A minibinder for a PRD domain-containing protein from Paenibacillus

The target is a PRD domain-containing protein from Paenibacillus, and the sequence used here may represent a single domain of it. Its binding site is largely helical, with some adjoining loop, and mixes nonpolar side chains with polar and charged ones. Nothing here rests on measurement: every structure and every effect on binding is a computed prediction.

Target sequence: MRIEERTEAVADIVSRLDAEPGEKELVASLLHDTLRAAADAGVALTPEQRLGVGTHMLAAVRRGASREVLPPVGTDTLEQVSRTALDLSRSILEPFAAAQGYEWNDTEVLLLAVHFEAAMEG

Starting binder sequence: MSLDEWLRILREEKRNHPERIGEIVDQIIDEFKGEDPLAQQVIYEILFYFMPNHPRLQELLREVQ

Structure prediction before any mutation:
Amino acid sequence: MRIEERTEAVADIVSRLDAEPGEKELVASLLHDTLRAAADAGVALTPEQRLGVGTHMLAAVRRGASREVLPPVGTDTLEQVSRTALDLSRSILEPFAAAQGYEWNDTEVLLLAVHFEAAMEG
Amino acid sequence: MSLDEWLRILREEKRNHPERIGEIVDQIIDEFKGEDPLAQQVIYEILFYFMPNHPRLQELLREVQ
């Protein structure tokens, strides 16, 4: 996906979210990073899959801001998803969480990875 | 039963008996019905990967979002 197409997809998705402007700004940044990283990794997302990722990212931003931490998952659960999907998810979430001061655990990594795993199978 | 054990069961059933996935999803939903909404969100999103067209699951994801 080219940069211009990615920018348009992000704007379209964010416009559909029922969210505050500050939340939309954060989701737009995170989704931009997500689509760039997916494209670099050769993971193709359909428009519907991109919207699903955007909706998920809004929920994740809200959890980060409110300091709501998802229940922890074990190493065995993380192993149910491919290393490629987990690595891609970490590469997106860890820098963003560090920049925002969010406490996202491995469960957040897993949930985004599931979206990539679904895209790679499709 | 733990989430890890359910996921192993789902992977085996998807491979061997894909027609049974709906029933397994129902069992998991029932087992975690009393869980915290955040825990439910995790479980339901994982189940969505296995059967995105499950009618009960689609409704539950709407409610926890």
């Amino acid at each position: 996906m080219r940069i211009e197409e990615r920018t348009e997809a992000v704007a379209d998705i964010v416009s559909r979210l029922d969210a505050e402007p500050g939340e939309k700004e954060l989701v737009a940044s995170l989704l931009h990073d997500t689509l760039r990283a997916a494209a670099d990794a050769g993971v193709a997302l359909t428009p519907e899959q991109r919207l699903g990722v955007g909706t998920h990212m809004l929920a994740a931003v809200r959890r980060g801001a409110s300091r709501e931490v998802l229940p922890p998952v074990g190493t065995d659960t993380l192993e149910q998803v491919s290393r490629t999907a987990l690595d891609l998810s970490r590469s997106i979430l860890e820098p963003f969480a560090a920049a925002q001061g969010y406490e996202w655990n491995d469960t957040e990594v897993l949930l985004l990875a599931v979206h990539f795993e679904a895209a790679m199978e499709g | 039963m733990s989430l890890d054990e359910w996921l192993r069961i789902l992977r085996e059933e998807k491979r061997n008996h894909p027609e049974r996935i709906g029933e397994i999803v129902d069992q998991i939903i029932d087992e975690f019905k009393g869980e915290d909404p955040l825990a439910q969100q995790v479980i339901y999103e994982i189940l969505f990967y296995f059967m995105p067209n499950h009618p009960r699951l689609q409704e539950l994801l709407r409610e926890v979002q």

The binder is a helical protein of 65 residues that initially faces the target with helices 1 and 3. Each candidate is made by mutating the running best and is compared with it. All mutations are in the binder.

1. The first candidate combines Q41R and V42P in helix 3. Binder Q41 only grazes target A59 and R63, while V42 rests against target L70 and T107. The mutations are predicted to compromise affinity for the target, and the starting design stays. The candidate has no reliable pose, so its contacts are unknown. Proline within a helix removes a backbone hydrogen bond, and arginine may be repelled by target R63, but either could be responsible.

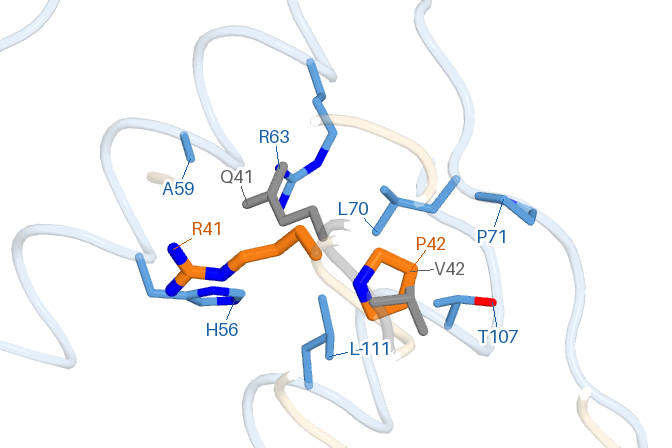
Binder mutations V42P and Q41R near target A59, R63, L70 and T107, with old side chains in gray, new ones in orange and target residues in blue. In every panel, a dashed line is a polar contact in that particular model; only those that persist from model to model count as bonds in the text.

2. L7T in helix 1 is paired with L38W in helix 3. Binder L7 lies against target T77 and Q80, and L38 against target E68, L70 and P71. In silico, the pair should lower affinity for the target, and it is set aside. No dependable complex emerges. Threonine offers less nonpolar surface than leucine and favors helices less, while tryptophan may be too bulky beside the target loop. Their effects cannot be separated.

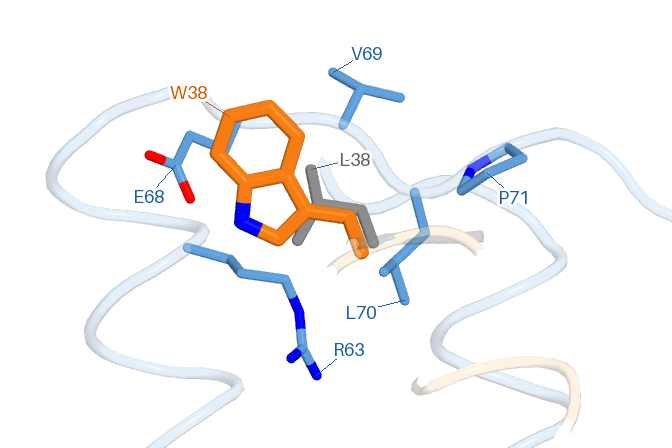
Binder mutation L38W beside target E68, V69, L70 and P71.

3. D4N removes a negative charge from helix 1. Binder D4 touches target D76 and T77 and hydrogen-bonds to the side chain and backbone of T77, but it sits close to the like charge of D76. Probably, D4N leaves the modelled binder holding the target about as tightly, and the running best is unchanged. The pose is uncertain, so it is unclear whether asparagine keeps the hydrogen bonds. Relieving the charge repulsion brings no evident gain.

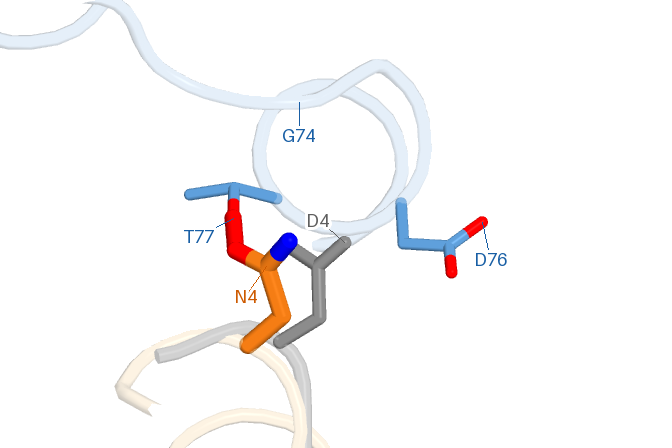
Binder mutation D4N beside target G74, D76 and T77.

4. E45L places a nonpolar side chain in the middle of helix 3, where binder E45 hydrogen-bonds to target H56 and leans on target L111. Predicted affinity following E45L, with the running best as reference, decreases, so glutamate stays. The model cannot place this candidate with confidence. Leucine could in principle suit L111, but it cannot hydrogen-bond to histidine, which suggests that the polar interaction matters here.

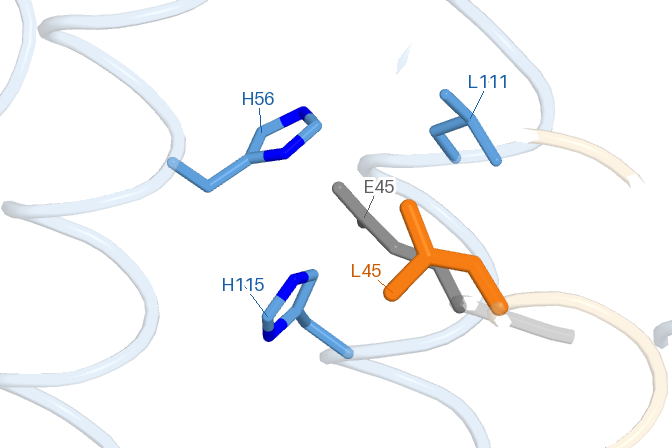
Binder mutation E45L among target H56, L111 and H115.

5. This candidate carries D4E, R8Y, L38V and Y49Q. Binder D4 sits against target D76 and T77, R8 brushes target Q80, and L38 meets target E68, L70 and P71. Binder Y49 covers target V114, E117 and A118 and hydrogen-bonds to target E121. The mutations are expected to compromise affinity for the target, and none is kept. No trustworthy pose is found. Lost nonpolar contact at binder positions 38 and 49 is a plausible cause, but no single change can be blamed.

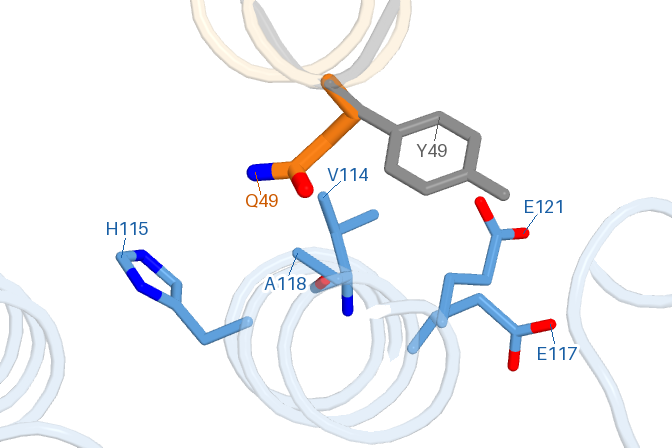
Binder mutation Y49Q, overlaid on the earlier design's pose, with target V114, H115, E117, A118 and E121.

6. K14R in helix 1 comes with Q41E in helix 3. Binder K14 forms a salt bridge with target E121, and Q41 is at the margin of target A59 and R63. In silico, the pair should raise affinity for the target, and this candidate becomes the running best. Binder R14 lies against target A118 without the former salt bridge, and E41 has no persistent partner. A negative charge near target R63 may be favorable, but these contacts do not explain the gain or show which mutation supplies it.

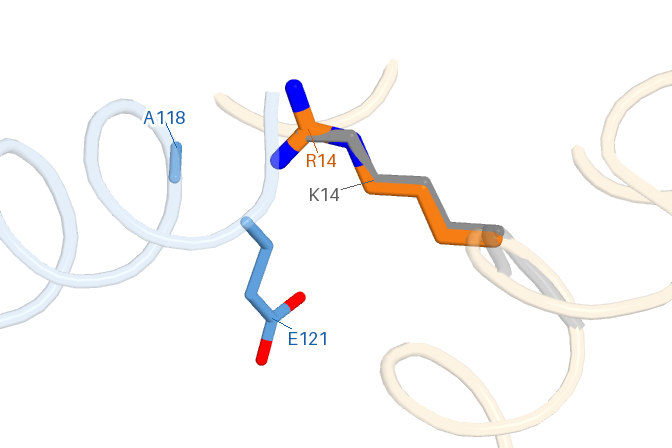
Binder mutation K14R near target A118 and E121, with the old binder overlaid on the new pose.

7. E45Y puts an aromatic ring in place of the binder glutamate that hydrogen-bonds to target H56. Probably, E45Y leaves the modelled binder holding the target far less tightly, and it is dropped. The candidate has no well-defined pose. Tyrosine can hydrogen-bond, but it is uncharged, bulky and holds its polar group farther out. Together with E45L, this suggests that the surroundings of target H56 suit a carboxylate better than a greasy or aromatic group.

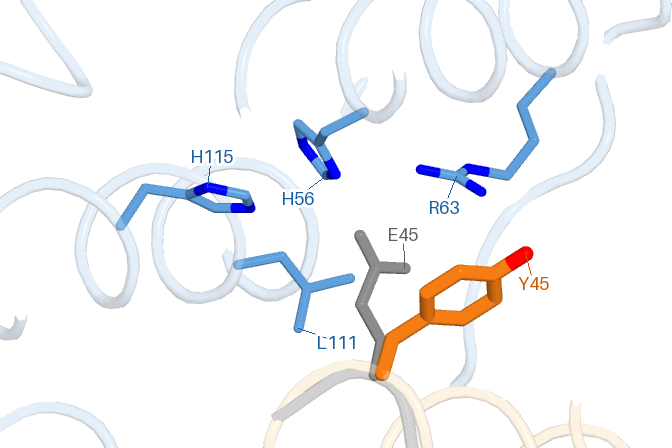
Binder mutation E45Y, overlaid on the earlier design's pose, with target H56, R63, L111 and H115.

8. D4E, R14F, L38G and E59R are made together. In the running best, binder D4 touches target D76, T77 and Q80, R14 touches target A118, and L38 touches target P71. Binder E59, in helix 4, has no lasting contact with the target. Computed affinity following these mutations decreases sharply, and the running best stands. No reliable complex is available to inspect. Glycine removes the side chain facing P71 and may loosen helix 3, although the other mutations could contribute as well.

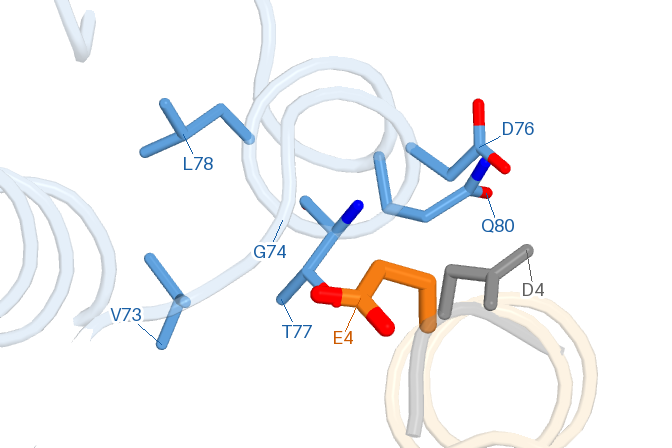
Binder mutation D4E, overlaid on the earlier design's pose, near target D76, T77 and Q80.

9. Y49V shortens a side chain in helix 3. At this stage, binder Y49 lies against target V114, H115 and A118. The Y49V mutation is predicted to boost affinity for the target greatly, and it is carried forward. Valine keeps the contacts with V114 and H115, and helix 1 gains new ones. Binder L7 reaches target V114, R11 meets target E117, and R14 hydrogen-bonds to the backbone of target A118. The likely explanation is that the tyrosine ring holds helix 1 away from the target, whereas a compact nonpolar side chain lets both binder helices settle onto it. The smaller but polar glutamine appeared only alongside other mutations, so it is no clean test of this idea.

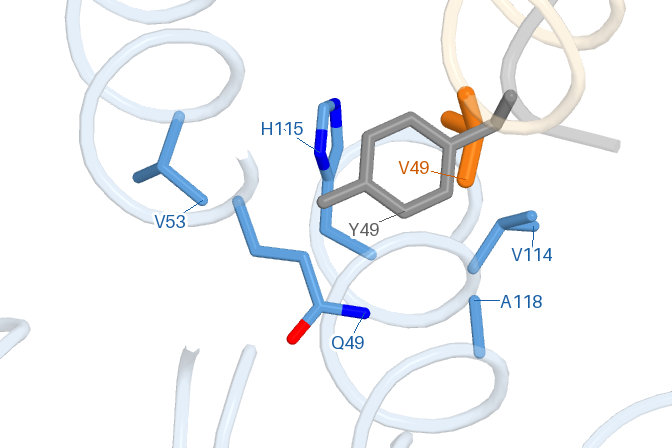
Binder mutation Y49V beside target V114, H115 and A118.

10. The next candidate has H17N and H54Y in loops, and G22P and I28V in helix 2. None of the original residues is in regular contact with the target. In silico, the set should raise affinity for the target, and all of it enters the running best. The new residues also make no lasting target contact, but binder N53, next to position 54, gains a hydrogen bond to target E48. The effect is presumably indirect, perhaps through a stiffer fold or a repositioned loop, and cannot be assigned to one mutation.

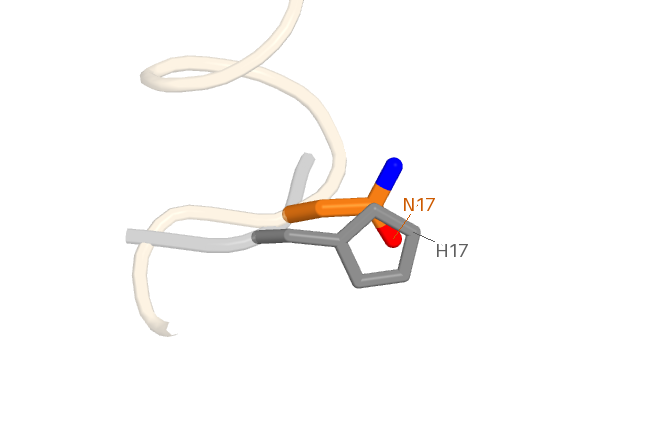
Binder mutation H17N, with no target residue near enough to be drawn.

11. E41R and E45A alter adjacent turns of helix 3. Both binder glutamates now form salt bridges with target R63. E41 also touches target L70 and lies near the like charge of target E68, while E45 hydrogen-bonds to target H56 and rests on target L111. Probably, the pair leaves the modelled binder holding the target much less tightly, and it is discarded. Binder R41 forms a salt bridge with E68 and A45 still touches L111, but the links to R63 and H56 disappear. Binder L7 also loses target V114, and binder N53 loses its hydrogen bond to target E48. The new ion pair seems a poor exchange for the network around R63 and H56, though the share of each mutation is unknown.

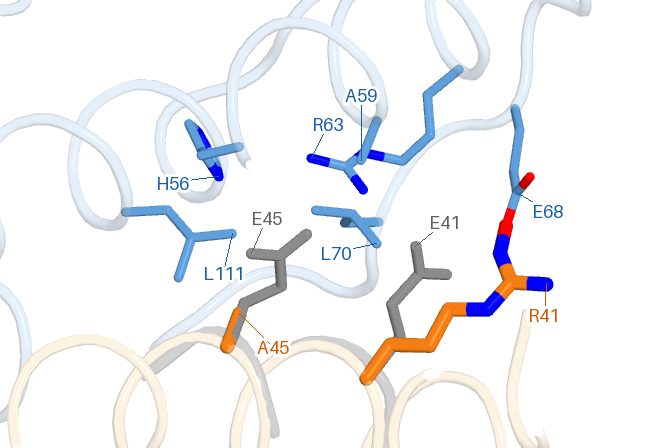
Binder mutations E41R and E45A among target H56, R63, E68, L70 and L111.

12. R14H replaces the binder arginine that touches target A118 and hydrogen-bonds to its backbone. Predicted affinity following R14H, with the running best as reference, is essentially maintained, and arginine stays. Histidine keeps the contact with A118 but not the hydrogen bond, while binder R11 gains packing against target Q80 and E121. Either the hydrogen bond is worth little or R11 compensates for it.

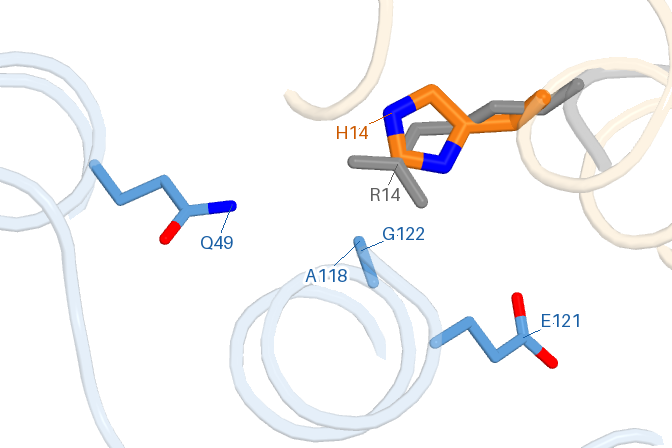
Binder mutation R14H near target A118, E121 and G122.

13. R8M removes a positive charge from helix 1, where binder R8 only skims target Q80. The R8M mutation is expected to spare affinity for the target, and the running best remains. Methionine makes the same glancing contact. This position is probably too peripheral for the exchange to matter.

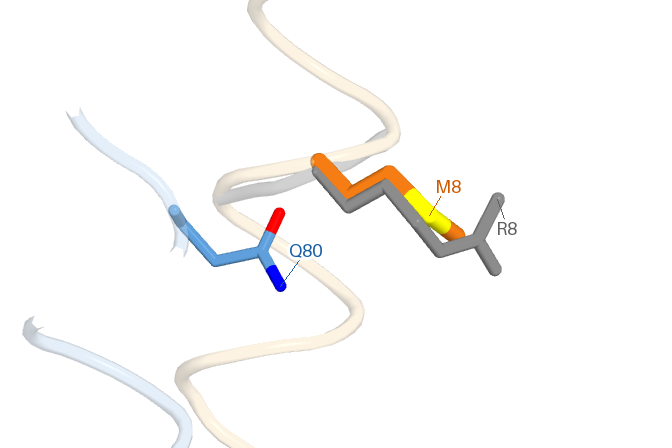
Binder mutation R8M beside target Q80.

14. R14S puts a small polar residue where binder R14 meets the side chain and backbone of target A118. In silico, R14S should not appreciably alter affinity for the target, and it is not adopted. Serine has no persistent target contact, and binder R11 again gains packing against target Q80. Taken with the histidine result, this implies that the running best depends little on the side chain at position 14.

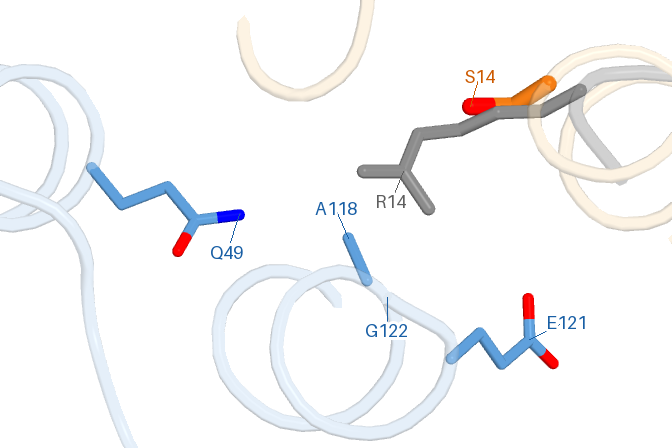
Binder mutation R14S near target A118, E121 and G122.

15. R11Y changes a residue in the middle of helix 1. Binder R11 forms salt bridges with target E117 and E121, lies along E117, and hydrogen-bonds to the backbone of target Q80. Probably, R11Y leaves the modelled binder holding the target just as tightly, so arginine is retained. Tyrosine nestles among target V81, E117, A118 and E121 and hydrogen-bonds to the backbone of target V114. Broader packing and a different hydrogen bond apparently offset the lost ion pairs.

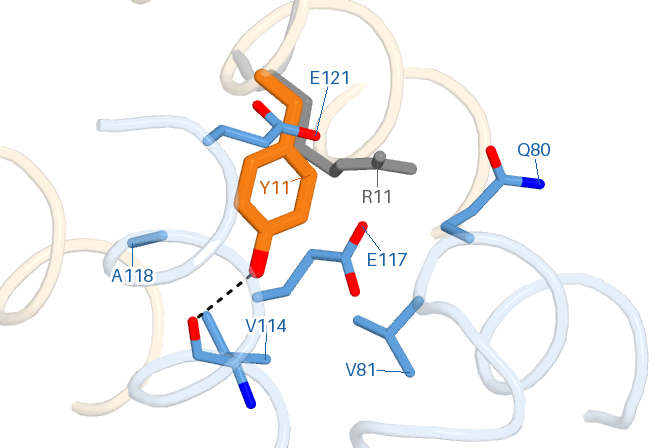
Binder mutation R11Y among target Q80, V81, V114, E117, A118 and E121.

16. L38P alters the beginning of helix 3, where binder L38 touches target E68 and P71. Computed affinity following L38P is about the same as that of the running best, which is kept. Proline retains the contact with P71 and gives up E68. It is generally tolerated in the first turn of a helix, where the backbone amide has no helical hydrogen bond to make, and that may explain the result. Tryptophan, valine and glycine were each tried here only in combination, so their own effects remain unknown.

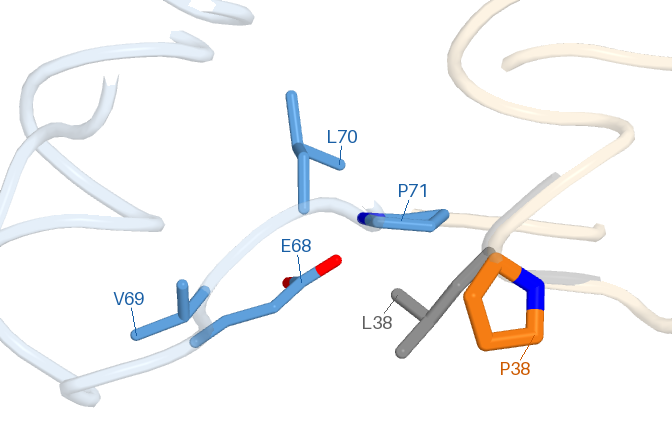
Binder mutation L38P beside target E68, V69, L70 and P71.

The best design overall is candidate 10, which carries K14R, H17N, G22P, I28V, Q41E, Y49V and H54Y. It is predicted to bind far better than the starting design, and its modelled interface is a confident one.

Final binder sequence: MSLDEWLRILREERRNNPERIPEIVDQVIDEFKGEDPLAQEVIYEILFVFMPNYPRLQELLREVQ

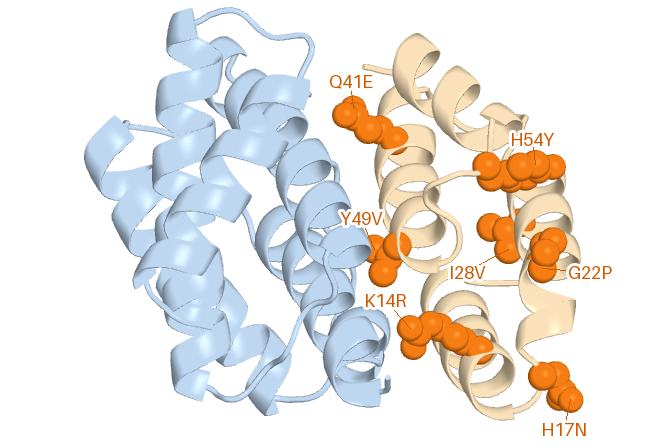
The whole final complex, with the target in pale blue, the binder in pale orange and the side chains that differ from the start as orange spheres.

The predictions favor a binder whose helix 3 carries a nonpolar face with an acidic edge. Binder V42 meets target L70, P71 and T107, I46 meets target L111, F48 meets target G52, T55 and H115, and V49 and F50 close on target V114. None of these but position 49 is varied alone, and there compact valine is strongly preferred to tyrosine. On the acidic edge, glutamate at binder position 45 engages target H56 and R63, and glutamate at 41 also pairs with R63, although its separate contribution is unresolved.

Helix 1 supplies the second contact surface, with binder L3 and D4 on target T77, L7 on target Q80 and V114, and either arginine or tyrosine at position 11 facing target E117 and E121. Binder N53 adds a hydrogen bond to target E48. The models accept methionine at binder position 8, histidine or serine at 14, and proline at 38. They argue against a tyrosine ring at 49, against leucine or tyrosine at 45, and against giving up the glutamates at 41 and 45 together. Proline at 42, inside helix 3, is also suspect, though it is never tested alone.